Recognizing an acidic and nonpolar surface on a bacterial carrier domain-containing protein

A surface that mixes carboxylates with hydrocarbon poses a chemical problem: a partner must cover the nonpolar groups without stranding charges away from water. The target here, a carrier domain-containing protein from Bacteria candidate phyla, presents such a surface across helices and a loop. The structures and outcomes below all come from computation, and experiments might show different effects on binding.

Target sequence, possibly one domain of the protein: MQRGILKLTNDEVKELLNHFNLENHKDTPLGNKLGSIDLNLSEVEILLSEDEVETIMDEIGIPVGNITMDSLIQKLSNFMMTLRS

Starting sequence of the 82-residue minibinder: NLKKPEIVEVGARVRLEGDKLRVKIAYSDGKVDEALIDDYEEFSKEIVKSLEKEKYELISEILIEGKKGRAYEIMKFKLKKN

This is the structural model for those sequences.
């Protein structure tokens, strides 16, 4: 299972958590990682696998009309391409 | 009052369902749609054609392909000035 570090800005993390249902993922490594993020940091680094990115995509749904979510999705796309290369 | 927006985003989430693909679609104006299809590439092209008939042009596209036929796509369109 390939893993990598995703770097997100504070705003991107807040938008991610605004759309990610932590209750659905309690007691999982991903839910614990996202639920423990220090929101006072200007930049957050998260160790993620491809499966965890897919789970994030499932949870955030179809984020339209939000420039911060567009940025987050672009980073997730670039991250996936890097892992597969 | 219901003026065409300058920017339209279309988000799609694709999952395998039996022998077909379930696609859930959201538009930036709040509309949602769902379809059961055979080929997402052709379906996606039809979305682009539909918006082009409304005088939009595709200006960006993000595609994330997952396992077992899963995909996530976001397309952004801008209203053409003519």
């Amino acid at each position: 299972m390939q893993r990598g570090i995703l770097k997100l800005t504070n705003d991107e993390v807040k938008e991610l958590l605004n759309h990610f249902n932590l209750e659905n993922h309690k007691d999982t490594p991903l839910g614990n990682k996202l639920g423990s993020i220090d929101l006072n940091l200007s930049e957050v680094e998260i160790l993620l696998s491809e499966d965890e990115v897919e789970t994030i995509m499932d949870e955030i749904g179809i984020p339209v009309g939000n420039i911060t979510m567009d940025s987050l999705i672009q980073k997730l796309s670039n991250f996936m391409m890097t892992l597969r290369s | 009052n219901l003026k065409k927006p300058e920017i339209v985003e279309v988000g799609a989430r694709v999952r395998l369902e039996g022998d077909k693909l379930r696609v859930k679609i959201a538009y930036s104006d709040g509309k949602v749609d769902e379809a059961l299809i055979d080929d997402y590439e052709e379906f996606s092209k039809e979305i682009v054609k539909s918006l082009e008939k409304e005088k939009y042009e595709l200006i960006s596209e993000i595609l994330i392909e997952g396992k077992k036929g899963r995909a996530y796509e976001i397309m952004k369109f801008k209203l053409k000035k003519n």

The binder initially meets the target through strands 1, 2, 4 and 5. Every swap is in the binder, and each mutant is compared with the parent sequence, the best design up to that point.

1. With p.Tyr72Trp and p.Glu73Val, both in strand 5, predicted binding is much stronger. Tyr72 lies against target Met57 and Asp58, hydrogen-bonding to the latter; Trp72 rests on target Glu54 and Met57. Val73 only grazes the target, and the backbone of binder Leu63 gains a hydrogen bond to target Ser77. The broader indole plausibly covers the methionine better, although the swaps are not separated. Both enter the parent sequence.

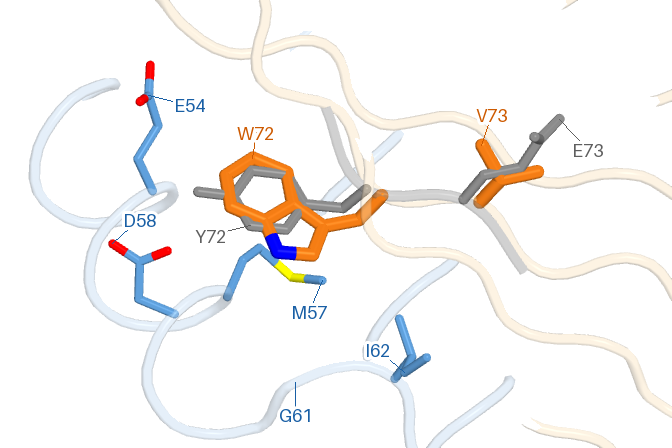
The swaps p.Tyr72Trp and p.Glu73Val near target Glu54, Met57, Asp58 and Ile62, with old side chains gray, new ones orange and target residues blue. In every panel, a dashed line is a polar contact in that particular model; the discussion ignores those that don't recur across predictions.

2. The mutant combining p.Gly11Leu, p.Arg13Val, p.Tyr27Met and p.Ile74Leu underperforms badly in silico. No reliable bound arrangement emerges, so its contacts cannot be read. In the parent sequence, Gly11 of strand 1 sits at the fringe of target Ile62 and Val64. A leucine might crowd that loop, but the other swaps could also be responsible.

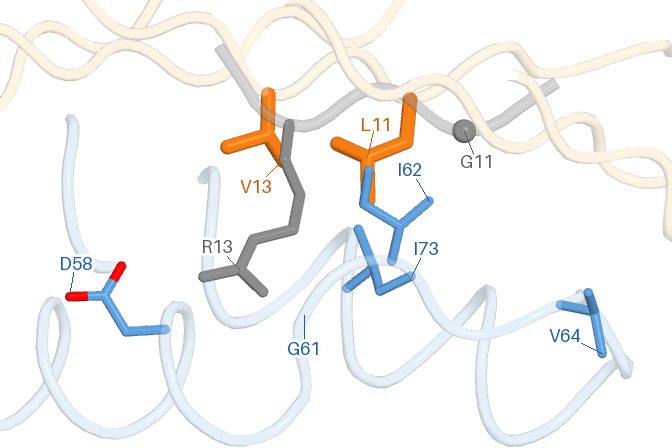
The swaps p.Arg13Val and p.Gly11Leu with target Gly61, Ile62 and Val64.

3. Pairing p.Glu9Asp in strand 1 with p.Tyr27His in strand 2 is computed to be unfavorable. Glu9 reaches target Val64 and hydrogen-bonds to the backbone of target Gly65. The shorter Asp9 does neither, yet remains near the like charge of target Asp70. It seems to keep the repulsion without the compensation, while His27 also loses a faint touch on Val64.

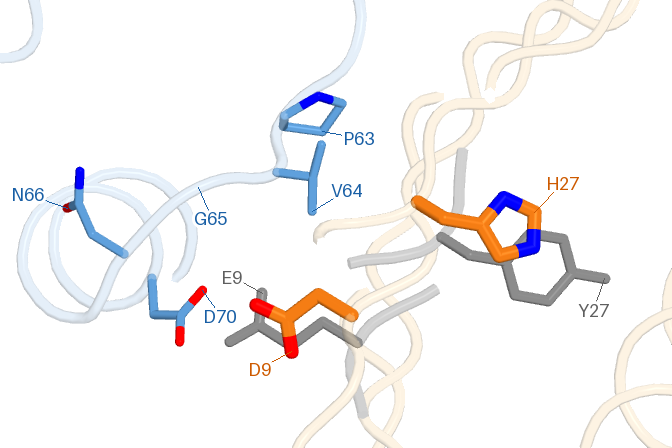
The swaps p.Glu9Asp and p.Tyr27His with target Val64, Gly65 and Asp70.

4. Introducing p.Ala26Ser and p.Trp72Tyr puts the mutant far behind in the prediction. Ala26, in strand 2, nestles against target Ile62, whereas the polar serine only skims the loop. Tyr72 still covers target Met57 and adds a hydrogen bond to target Glu54, but binder Glu9 and Ser28 lose loop contacts. Looser packing may outweigh the polar gain.

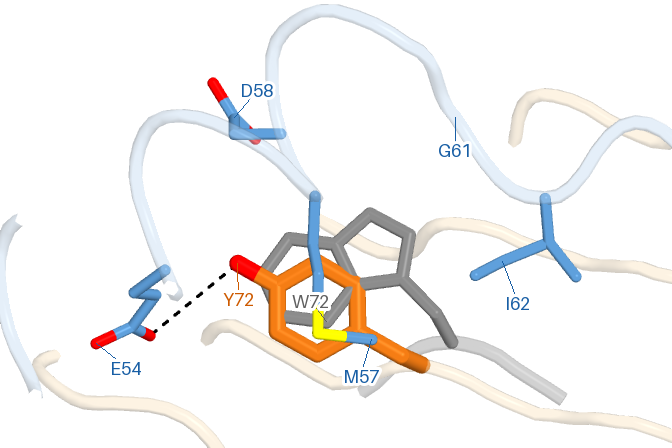
The swap p.Trp72Tyr with target Glu54, Met57, Asp58 and Ile62.

5. For p.Ile25Asp with p.Ser28Leu, predicted binding is much weaker, and no dependable complex is modelled. Ile25 of strand 2 has little to do with the target, so a carboxylate there may disturb the binder's own fold. Alternatively, leucine may be too large for the binder loop position where Ser28 meets target Val64.

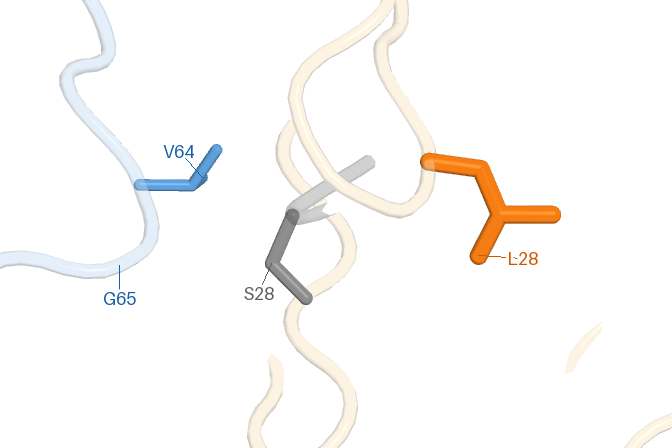
The swap p.Ser28Leu, laid onto the parent sequence's pose, with target Val64 and Gly65.

6. On its own, p.Lys67Arg in strand 4 is expected to hurt. Lys67 forms a salt bridge with target Asp51, lies along target Glu54 and hydrogen-bonds to it through the backbone. Arginine keeps the polar links and adds a salt bridge to Glu54, but no longer lies snugly against it. That lost fit may matter; extra charge pairing does not guarantee a predicted gain.

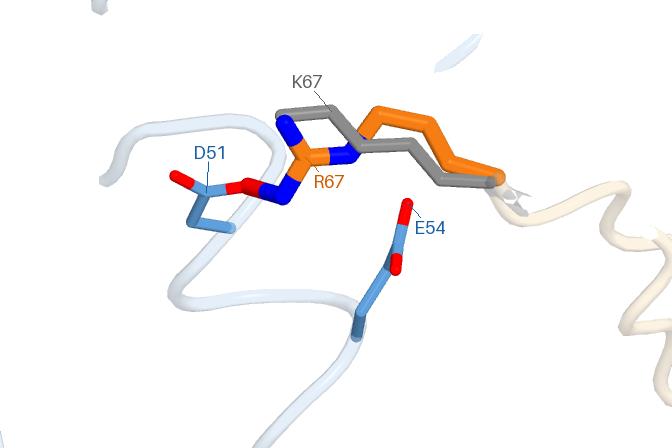
The swap p.Lys67Arg with target Asp51 and Glu54.

7. The mutant carrying p.Val32Glu and p.Ser60Asn comes out ahead in the prediction. Position 32, in strand 3, has no lasting target contact with either side chain. Asn60, in strand 4, just reaches target Gln74, which serine does not. These contacts explain little of the gain. Both swaps are carried forward.

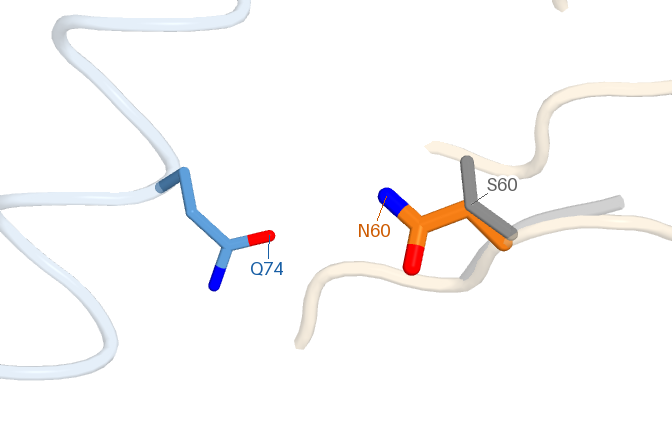
The swap p.Ser60Asn with target Gln74.

8. Together, p.Glu65Ala and p.Gly66Lys in strand 4 are computed to be highly unfavorable. Ala65 preserves the backbone hydrogen bond to target Arg84. Where glycine leaves room, Lys66 presses against target Glu54 and Met57 and pairs with Asp58. Meanwhile, binder Ile62, Leu63 and Ile64 lose their respective contacts with target Ile73, Ser77 and Leu76, suggesting that the added bulk displaces the strand.

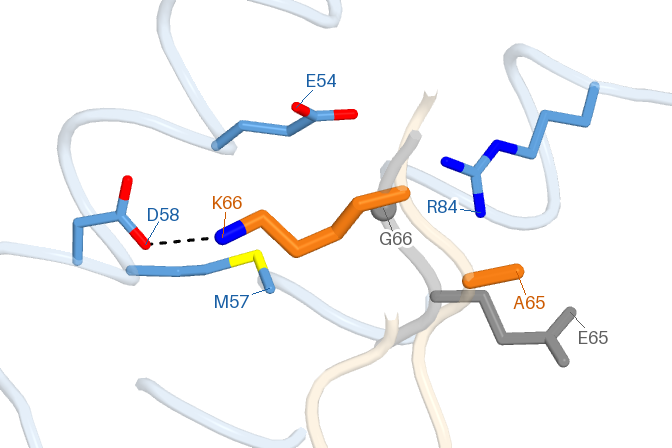
The swaps p.Gly66Lys and p.Glu65Ala with target Glu54, Met57, Asp58 and Arg84.

9. With p.Tyr27His and p.Ile64Thr, the design falls far behind in the prediction. His27 brushes target Val64 much as tyrosine does. Ile64, in strand 4, fits among target Met57, Leu76 and Ser77; threonine gains a hydrogen bond to Ser77 but loses Leu76. Since mutant 3 also carries His27 and suffers less, a smaller, polar group in this largely nonpolar site is the likelier cause.

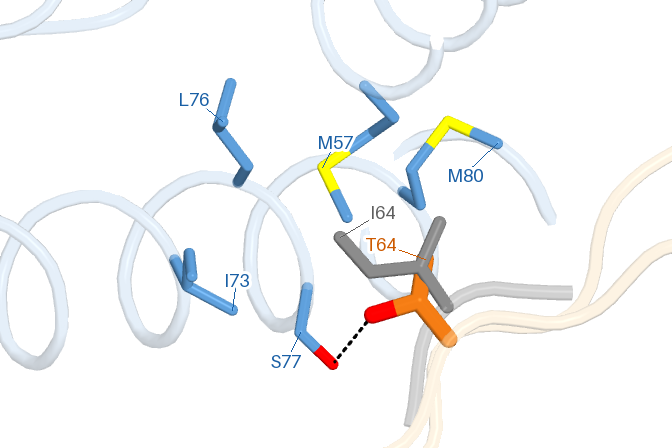
The swap p.Ile64Thr with target Met57, Leu76, Ser77 and Met80.

10. The single swap p.Lys76Ile in strand 5 is expected to help. Lys76 pairs with target Asp70 in the starting design, but by now makes only glancing contact, as does isoleucine. Binder Asn60 gains a hydrogen bond to target Gln74. A β-branched residue may steady the strand at little electrostatic cost. Ile76 joins the parent sequence.

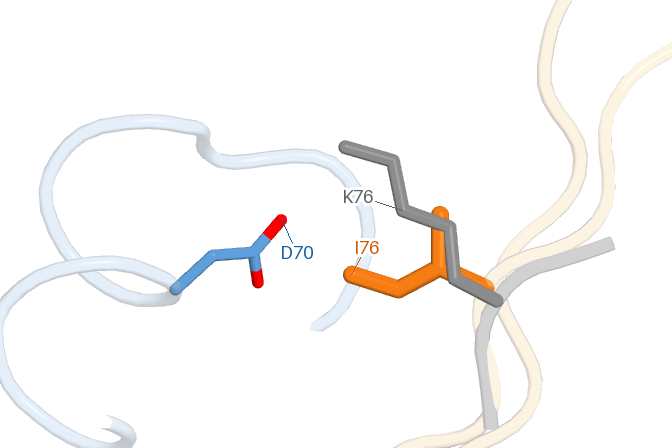
The swap p.Lys76Ile with target Asp70.

11. Combining p.Gly11Leu, p.Tyr27Asn, p.Ile64Thr and p.Trp72Phe makes predicted binding much weaker. The mutant has no trustworthy placement on the target. It shrinks both Ile64 and Trp72, the binder side chains against target Met57, and again adds bulk at position 11. Any of these could contribute, as could Asn27.

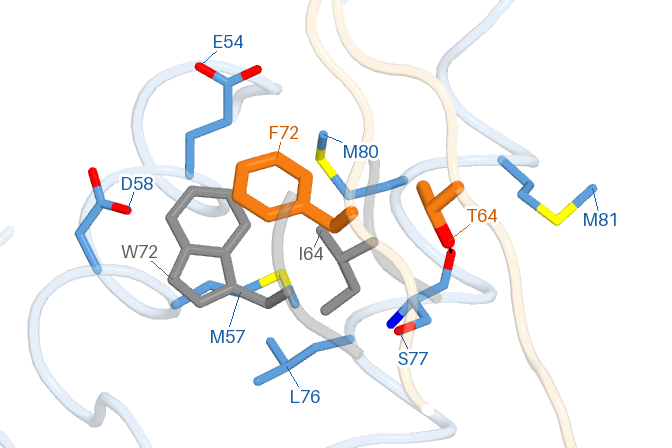
The swaps p.Ile64Thr and p.Trp72Phe with target Glu54, Met57, Leu76 and Met80.

12. A mutant bearing p.Arg13Pro and p.Trp72Tyr underperforms by a wide margin in silico. Pro13 retains contact with target Ile62, but proline lacks an amide hydrogen and may distort strand 1. Tyr72 hydrogen-bonds to target Asp58 while letting go of Glu54. Binder Arg70 also loses Glu54, and binder Glu9 and Ser28 slip off target Val64. As in mutant 4, the tyrosine's share is uncertain.

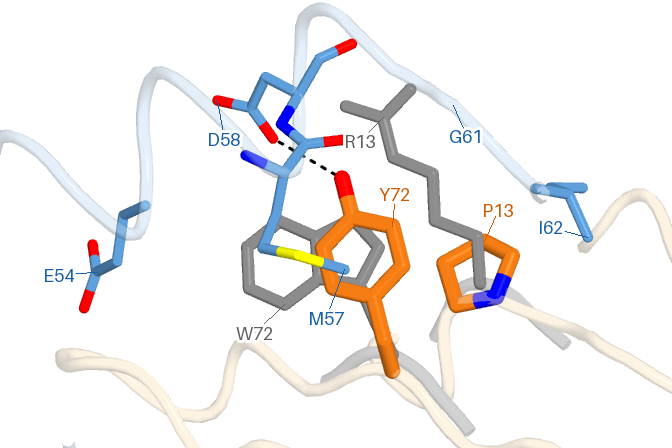
The swaps p.Trp72Tyr and p.Arg13Pro with target Glu54, Met57, Asp58 and Ile62.

13. The pair p.Glu9Met and p.Ser28Asn is expected to hurt greatly. Methionine removes the like charge near target Asp70 and lies against it, but gives up contact with target Val64 and the hydrogen bond to Gly65. Asn28 is also looser on Val64, and binder Asn60 loses target Gln74. Relieving repulsion apparently cannot offset a poorer hold on the loop.

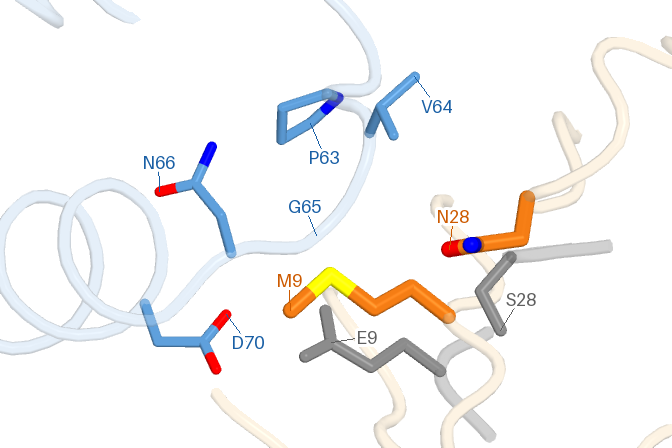
The swaps p.Glu9Met and p.Ser28Asn with target Val64, Gly65 and Asp70.

14. With p.Val8Leu, p.Glu9Arg, p.Arg70Lys and p.Ile74Leu, the mutant outperforms the parent sequence in silico. Arg9 replaces repulsion from target Asp70 with a salt bridge, while lying along target Val64 and Asn66. In strand 5, Leu74 adds target Pro63 and Asp70 to its contact with Ile73, and Lys70 keeps target Asp58 but releases Glu54. Binder Trp72 gains a hydrogen bond to the backbone of target Met57, binder Ser28 leaves Val64, and Leu8 stays off the interface. Charge reversal is an appealing explanation, though not isolated. All four swaps are retained.

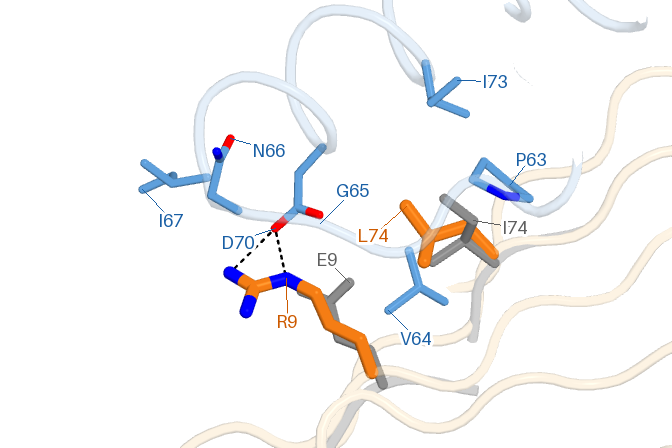
The swaps p.Glu9Arg and p.Ile74Leu with target Pro63, Val64, Asn66, Asp70 and Ile73.

15. Making p.Arg9Lys and p.Leu63Thr leaves predicted binding essentially unchanged. Lys9 keeps the salt bridge to target Asp70, trading contact with Val64 and Asn66 for a hydrogen bond to the Gly65 backbone. Thr63 holds target Ser77 through its main chain, just as leucine does. Either long cation appears to suit position 9. The parent sequence stays as it is.

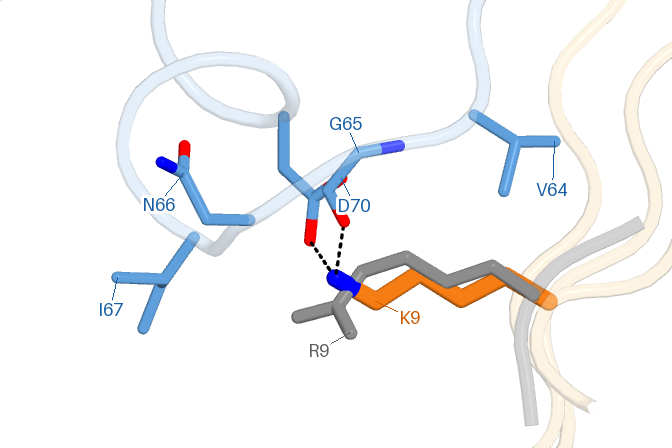
The swap p.Arg9Lys with target Val64, Gly65, Asn66 and Asp70.

16. The set p.Val10Leu, p.Glu65Ser, p.Lys67Tyr and p.Ile76Phe is computed to be unfavorable. Tyr67 exchanges the salt bridge to target Asp51 for a hydrogen bond to target Glu50, plausibly a poor trade beside so many acids. Ser65 keeps the backbone link to target Arg84, Phe76 rests on target Asp70 as isoleucine now does, and Leu10 makes no lasting contact. Binder Arg9 and Asn60 lose target Asn66 and Gln74, respectively.

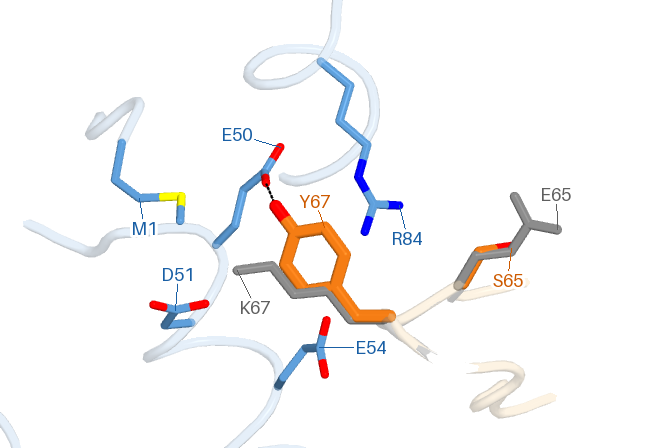
The swaps p.Lys67Tyr and p.Glu65Ser with target Glu50, Asp51, Glu54 and Arg84.

17. With p.Gly11Ile, p.Ile62His, p.Ile64Leu and p.Lys67His, predicted binding is far weaker, and no credible complex results. In the parent sequence, binder Ile62 lies on target Ile73 and Gln74, Ile64 meets target Leu76, and Lys67 pairs with target Asp51. Altering them together may undo the fit of strand 4. Every mutant that enlarges Gly11 lacks a reliable pose, but always alongside other swaps.

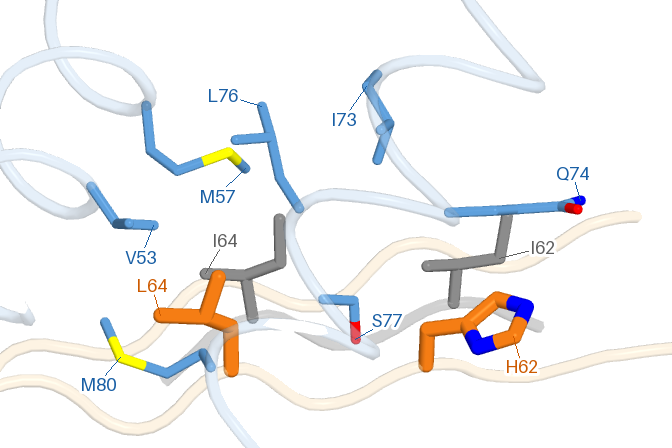
The swaps p.Ile64Leu and p.Ile62His with target Met57, Ile73, Gln74, Leu76 and Ser77.

The best design overall is mutant 14, which also carries the swaps of mutants 1, 7 and 10. Its predicted binding is much stronger than that of the starting design, and its interface is modelled with confidence.

Final sequence: NLKKPEILRVGARVRLEGDKLRVKIAYSDGKEDEALIDDYEEFSKEIVKSLEKEKYELINEILIEGKKGKAWVLMIFKLKKN

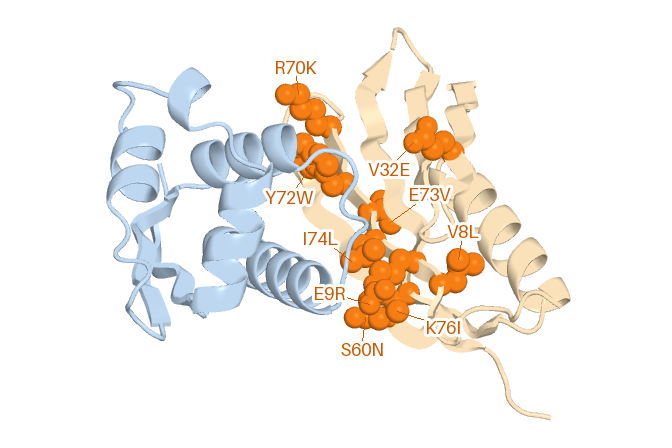
The final complex, with the target pale blue, the binder pale orange and side chains that differ from the start shown as orange spheres.

The predictions favor a nonpolar center on the binder: Trp72 and Ile64 against target Met57, with Ile64 also reaching Leu76; Ile62 and Leu74 against target Ile73; and Ala26 against target Ile62. Around it they favor well-placed cations, namely arginine or lysine at position 9 for target Asp70, Lys67 for Asp51 and a basic residue at position 70 for Asp58. Isoleucine is preferred to lysine at position 76, and binder Asn60 offers an amide to target Gln74. Binder positions 63 and 65 hold target Ser77 and Arg84 through the backbone, so their side chains may be freer to vary.

The predictions disfavor arginine at binder position 67 and, on the evidence of combined swaps, an acid at 9, bulk in place of Gly11 or Gly66, a smaller ring at 72, polar residues at 26 or 64, and proline or a possibly buried charge within the strands. On this surface, a new hydrogen bond or salt bridge is not expected to repay the loss of close nonpolar packing.